The target is the DNA repair protein RecO from Acidobacteriota, or possibly one domain of it. Its site spans several strands, the loops adjoining them and a helical patch, and the binder is a nanobody.

Target sequence: MGILFSSLVKVQMGLVETEGIILKTYSLAEADKIVVLLTQNEGLVRGVAKGAKRLKSRFGGGLEPFSIINLTYFQKEERELVSISHIELIKSYFQSASNPQFLQKFAYLVDLLAEFAPPHDPNEKLYRMTKVCLETAAQIPESLESIALYFELWVLRLGGYLPNWKECDYCGRELHSESNAELQINFHLICQQCQKNRKHWNISPEQRQIFNTAQKVSPTNFVDFTKNRIDDVREISIILRRLISNILGKETVGEKILTAKF

Starting nanobody sequence: DVQLVESGGGLVQAGGSLGLSCAASGTTFKILIAGWYRQAPGKQREMVATSIDGTDLDYADSAKGRFTISRDNAKNTVYLQMNSLKPEDTAVYYCNYVFEGRFASVLEYWGQGTQVTVSS

None of these binders has been made or assayed, so structures and outcomes alike are computed. Residues are numbered sequentially along each chain, not by an antibody scheme.

The first mutant changes serine 105 to alanine in CDR3, the binder's third recognition loop, where the serine rests against target Tyr26. The variant is predicted to perform about as well as the starting design, which is kept. Ala105 only grazes Tyr26, while binder Phe103 gains contact with target Ile257. The serine hydroxyl probably contributes little.

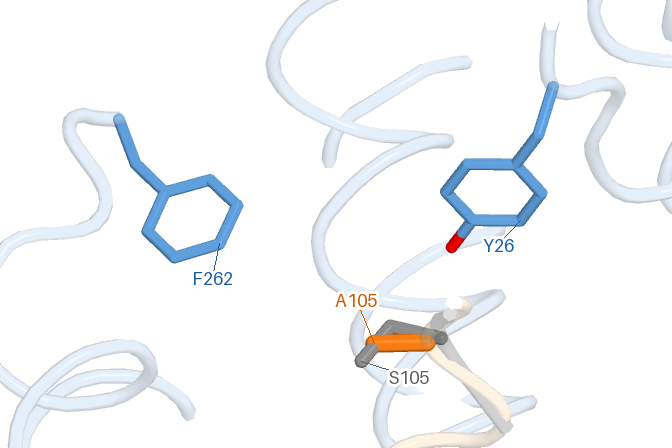
Serine 105 to alanine, with the old side chain in gray, the new one in orange, and target Tyr26 and Phe262 in blue. Only one of the repeated predictions is pictured each time, with dashes for its possible hydrogen bonds; only those that persist from model to model count as bonds in the text.

In CDR1, isoleucine 33 to arginine replaces a side chain lying against target Leu28 and Leu81. The model estimates that the edit boosts binding, and this mutant becomes the best design so far. Arg33 still meets Leu28 and forms a salt bridge with target Asp32. Elsewhere, binder Ile52 and Val98 gain contact with target Arg79 and Leu28, respectively, and the backbone of binder Ala104 hydrogen-bonds to target Arg46. Arginine may suit this spot because its hydrocarbon stem can cover a leucine while its charged tip reaches polar surroundings.

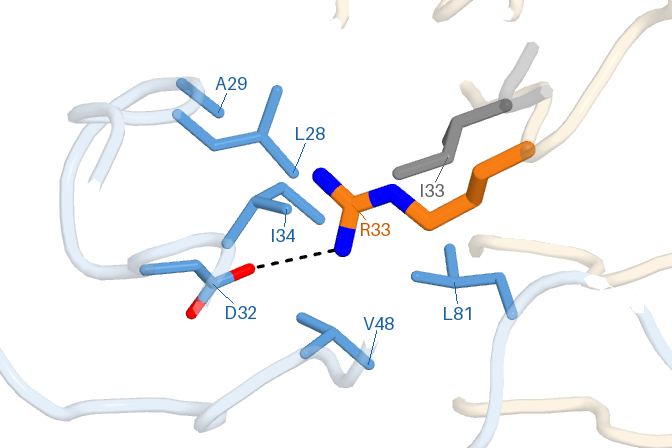
Isoleucine 33 to arginine, with target residues including Leu28, Asp32 and Leu81.

With Arg33 in place, the next mutant changes isoleucine 52 to glutamine in CDR2, where the isoleucine touches target Arg79 and Leu81. The edit strengthens predicted binding and is carried forward. Gln52 stays against Leu81 and hydrogen-bonds to the backbone of target Glu80 and Leu81. The binder shifts, and its Arg33, Asp53 and Asp56 lose salt bridges with target Asp32, Arg79 and Lys50, respectively. Pairing an amide with the loop's backbone seems to outweigh those losses.

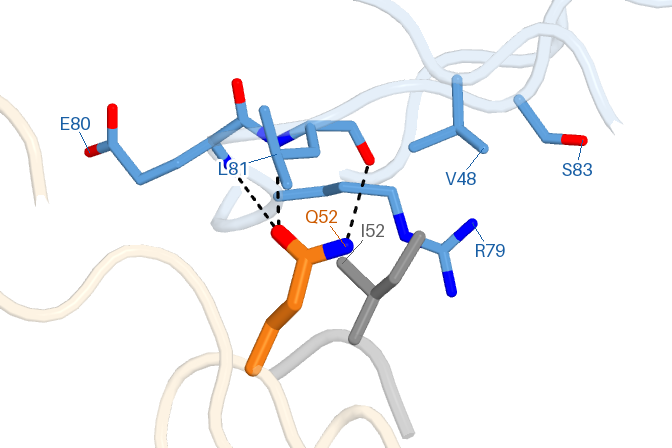
Isoleucine 52 to glutamine, with target Val48, Arg79, Glu80, Leu81 and Ser83.

Leucine 32 to methionine alters a CDR1 residue nestled among target Arg46, Glu80 and Leu81. Under this edit, the interface is expected to become neither appreciably stronger nor weaker, and the leucine stays. Met32 touches the same residues, which suggests that a flexible hydrophobic side chain of similar size fills the space equally well.

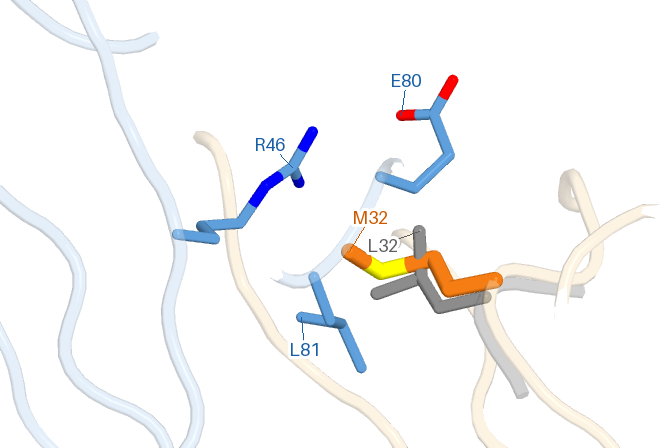
Leucine 32 to methionine, with target Arg46, Glu80 and Leu81.

Another mutant carries valine 106 to isoleucine in CDR3, where the valine sits against target Tyr26 and Ile34. The computed outcome is essentially no change in binding, so Val106 is retained. Ile106 has the same partners, and its extra carbon apparently fits without adding anything useful.

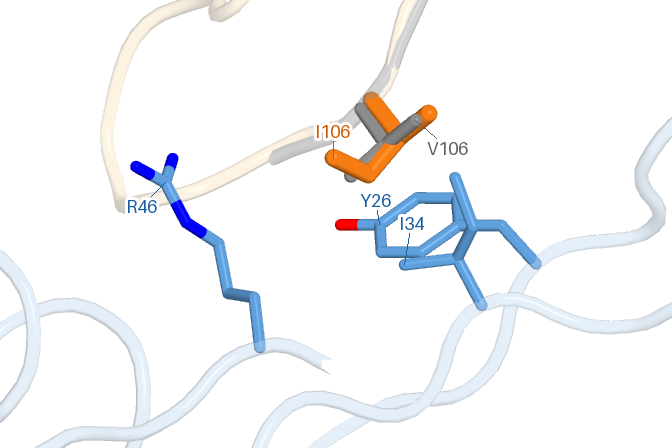
Valine 106 to isoleucine, with target Tyr26, Ile34 and Arg46.

Arginine 33 to glycine revisits CDR1, where the arginine now leans on target Leu28. In the model, the edit appears to impair binding, and it is set aside. Gly33 makes no consistent contact with the target. Binder Leu32 also comes away from target Arg46 and Glu80, and binder Gln52 loses its hydrogen bond to the backbone of target Leu81. Even without its salt bridge, the arginine probably helps by covering Leu28 and steadying a loop that glycine makes more flexible.

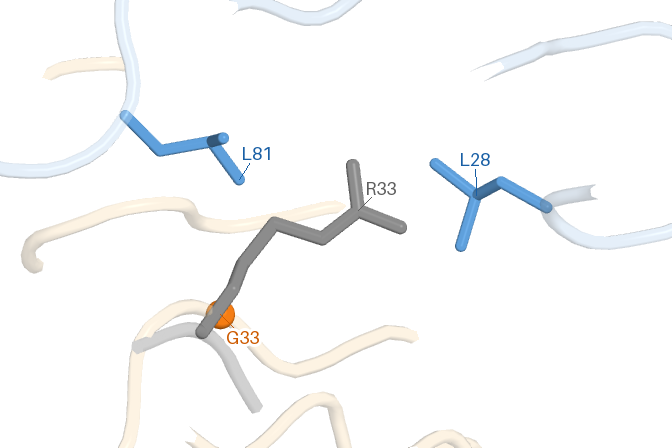
Arginine 33 to glycine, with target Leu28 and Leu81.

Glutamine 52 to lysine replaces the CDR2 amide that bonds to the backbone of target Glu80 and Leu81 and rests on the latter. This variant is predicted to perform worse than the best design so far. Lys52 still touches Leu81 but hydrogen-bonds to target Ser83 instead, and binder Leu32 loses contact with Glu80 and Leu81. Lysine is longer and can only donate hydrogen bonds, so it likely cannot reproduce the amide's fit.

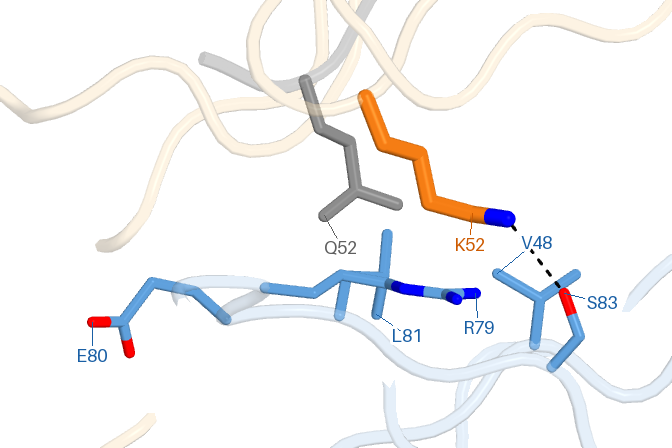
Glutamine 52 to lysine, with target residues including Glu80, Leu81 and Ser83.

Also in CDR2, aspartate 58 to asparagine changes a residue that forms a salt bridge with target Lys50. The model estimates that binding hardly changes, and Asp58 remains. The neutral Asn58 makes only faint contact with Lys50. The salt bridge thus seems to be worth little, as is common when water competes for both charges.

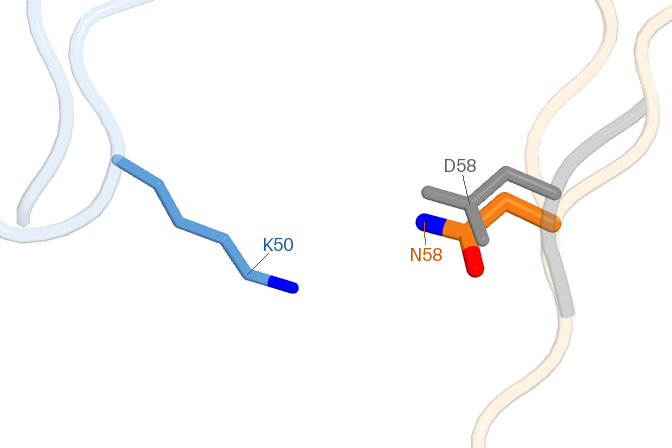
Aspartate 58 to asparagine, with target Lys50.

Alanine 104 to glutamate falls in CDR3, where the alanine lightly brushes target Tyr26, Val36, Leu44, Arg46 and Ala114. The edit weakens predicted binding and is not kept. Glu104 nevertheless presses against Leu44 and Ala114 and forms a salt bridge with Arg46, while binder Phe103 trades target Leu248 for Ile257. The added contacts do not explain the result. One possibility is that burying a carboxylate among mostly nonpolar residues costs more than the salt bridge returns.

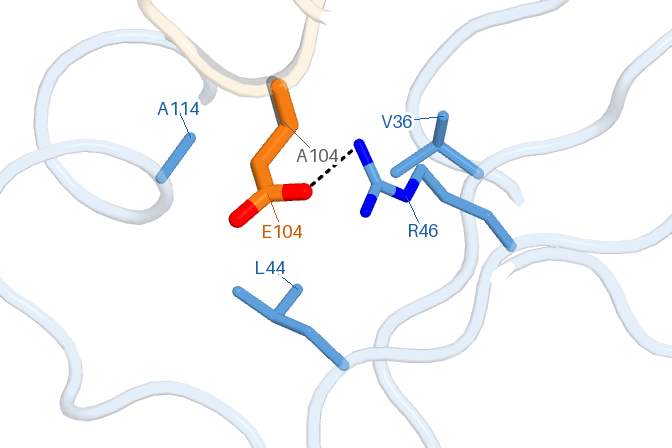
Alanine 104 to glutamate, with target Val36, Leu44, Arg46 and Ala114.

Arginine 102 to glycine concerns a CDR3 residue that forms salt bridges with Glu115 and Glu251 on the target's helices. With this edit, the interface is expected to become much weaker, so the arginine stays. Gly102 only skims target Arg46, and the binder moves. Its Phe103 loses the backbone hydrogen bond to target Lys24 and contact with Asp111, and its Leu32 leaves Arg46. New contacts from binder Arg33, Val98 and Ser105 to target Asp32, Leu28 and Arg46, respectively, do not compensate. Arg102 probably anchors CDR3 to the acidic helical patch.

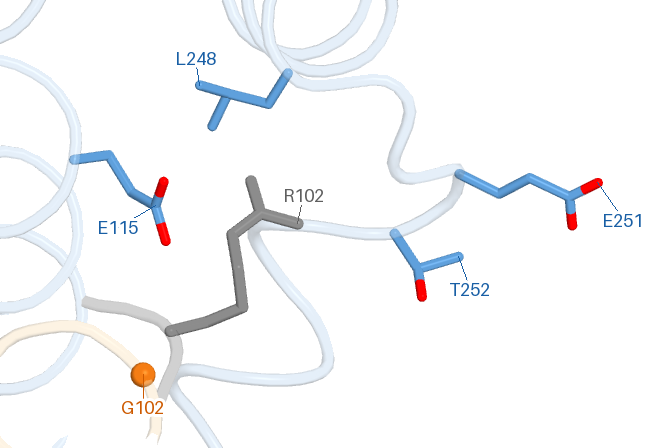
Arginine 102 to glycine, with target Glu115, Leu248, Glu251 and Thr252.

The next edit is leucine 32 to tryptophan, at the CDR1 position that meets target Arg46, Glu80 and Leu81. The computed outcome is a large decline in binding, and the mutant is dropped. Trp32 keeps Arg46 and Leu81, but neither it nor binder Lys30 lies against Glu80 any longer. Binder Val98 and Ala104 do gain contact with target Leu28 and Val36, respectively. The rigid indole is likely too bulky to let CDR1 settle against the target loop.

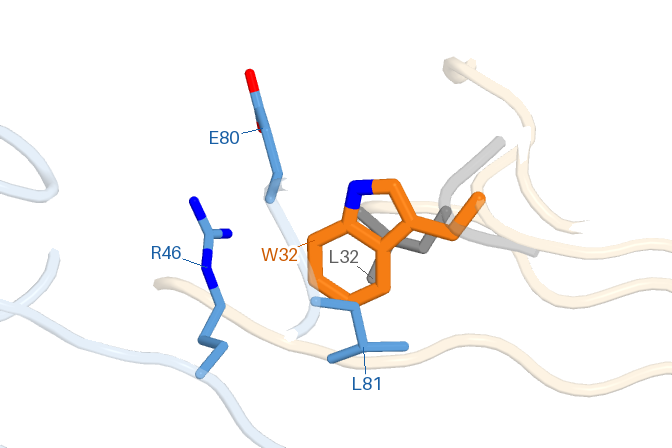
Leucine 32 to tryptophan, with target Arg46, Glu80 and Leu81.

Phenylalanine 103 to asparagine replaces a CDR3 residue that lies across target Asp111, Glu115 and Leu248 and hydrogen-bonds through its backbone to target Lys24. The edit appears to impair modelled binding severely, and Phe103 is retained. Asn103 preserves only the backbone bond. Binder Leu32 also loses its hold on target Arg46, Glu80 and Leu81, although binder Arg33 regains the salt bridge with target Asp32. A small polar side chain presumably cannot replace the broad surface that the ring presents to the helices.

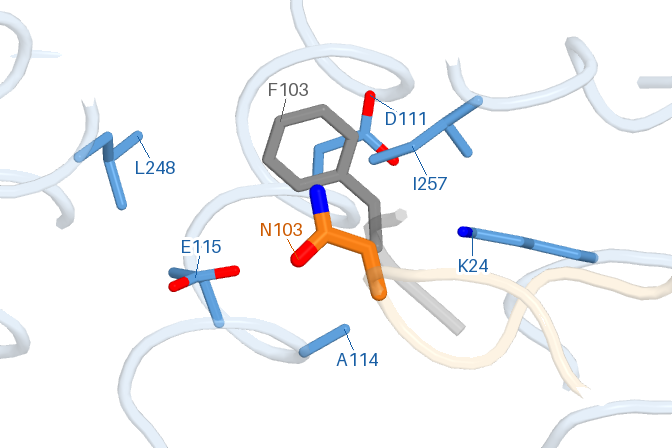
Phenylalanine 103 to asparagine, with target residues including Lys24, Asp111, Glu115 and Leu248.

Glutamine 52 to phenylalanine returns to the CDR2 residue that touches target Leu81 and bonds to the backbone there and at Glu80. The variant is predicted to bind less well than the best design so far. Phe52 rests on target Arg79 and Leu81 without hydrogen bonds, much as isoleucine does. Binder Leu32 and Ser105 lose contact with target Glu80 and Tyr26, respectively. Hydrophobic contact here seems a poor substitute for bonding to the backbone.

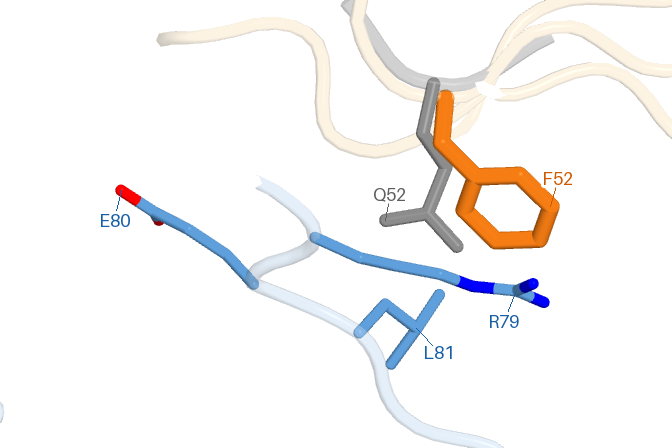
Glutamine 52 to phenylalanine, with target Arg79, Glu80 and Leu81.

Leucine 32 to threonine again changes the CDR1 side chain set against target Arg46, Glu80 and Leu81. The model estimates that the edit diminishes binding, and it is not adopted. Thr32 reaches only Leu81. In CDR2, Gln52 gains a hydrogen bond to target Ser83, and binder Asp53 and Thr55 engage target Arg79. Threonine is probably too short and polar to fill the leucine's space.

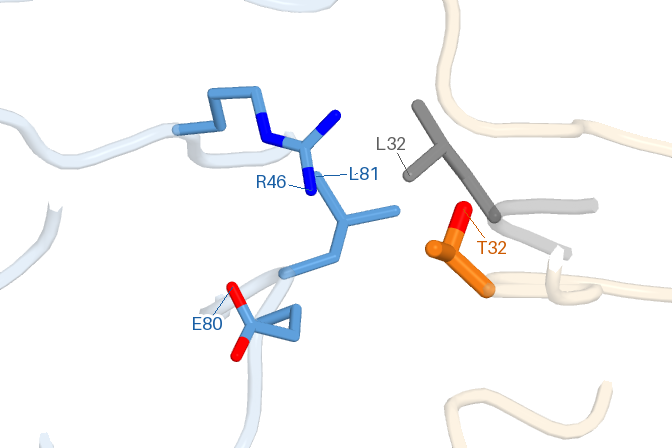
Leucine 32 to threonine, with target Arg46, Glu80 and Leu81.

Leucine 32 to glycine alters the same contact with target Arg46, Glu80 and Leu81. The edit greatly weakens predicted binding, and the leucine stays. Gly32 scarcely reaches Leu81, and the binder repositions. Its Lys30 loses both close contact and the salt bridge with Glu80, its Gln52 moves off Leu81 toward target Val48 and Ser83, and its Arg33 pairs with target Asp32. Together, the mutants at position 32 suggest a need for a medium-sized hydrophobic side chain.

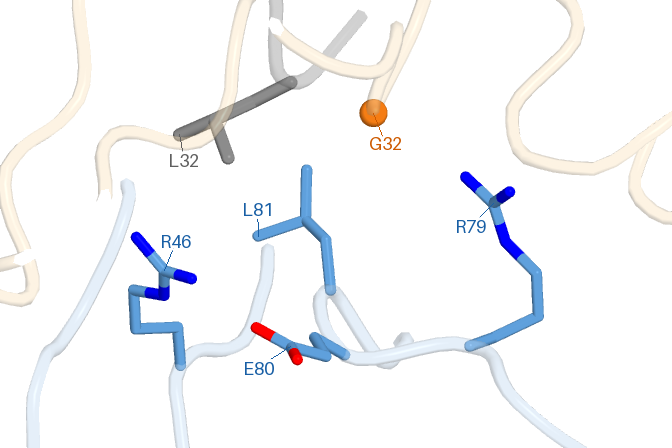
Leucine 32 to glycine, with target Arg46, Arg79, Glu80 and Leu81.

The best design overall combines isoleucine 33 to arginine with isoleucine 52 to glutamine. It is predicted to bind better than the starting nanobody, and its interface is modelled with confidence.

Final nanobody sequence: DVQLVESGGGLVQAGGSLGLSCAASGTTFKILRAGWYRQAPGKQREMVATSQDGTDLDYADSAKGRFTISRDNAKNTVYLQMNSLKPEDTAVYYCNYVFEGRFASVLEYWGQGTQVTVSS

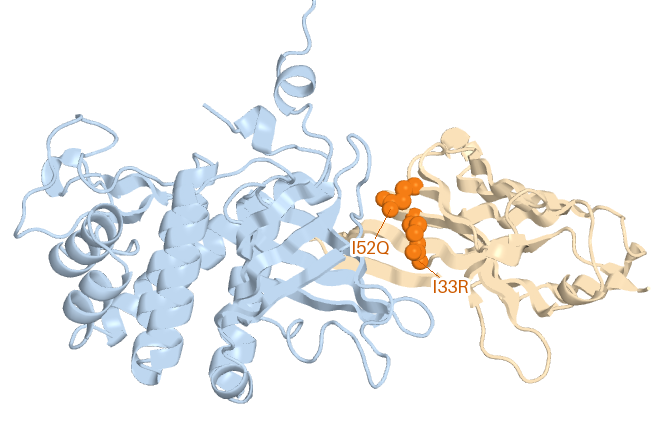
The final complex, with the target in pale blue, the binder in pale orange and the edited side chains, Arg33 and Gln52, as orange spheres.

The predictions favor a binder that holds both the target's helical patch and its loop around Glu80 and Leu81. In CDR3, this means arginine at 102 for target Glu115 and Glu251, and a large hydrophobic ring at 103 across target Asp111, Glu115 and Leu248. In CDR1, position 32 does best with leucine or methionine, and position 33 with arginine against target Leu28. In CDR2, glutamine at 52 is favored, apparently for its bonds to the loop backbone. Conservative edits at binder positions 58, 105 and 106 make little predicted difference. Salt bridges from binder Lys30, Arg45 and Glu100 to target Glu80, Glu30 and Arg46, respectively, also line the interface, but no mutant tests them directly.

The predictions disfavor glycine at 32, 33 or 102, tryptophan or threonine at 32, lysine or phenylalanine at 52, asparagine at 103, and glutamate in place of the small alanine at 104. An added salt bridge is no assurance of better predicted binding here, and side-chain fit seems to matter at least as much as charge.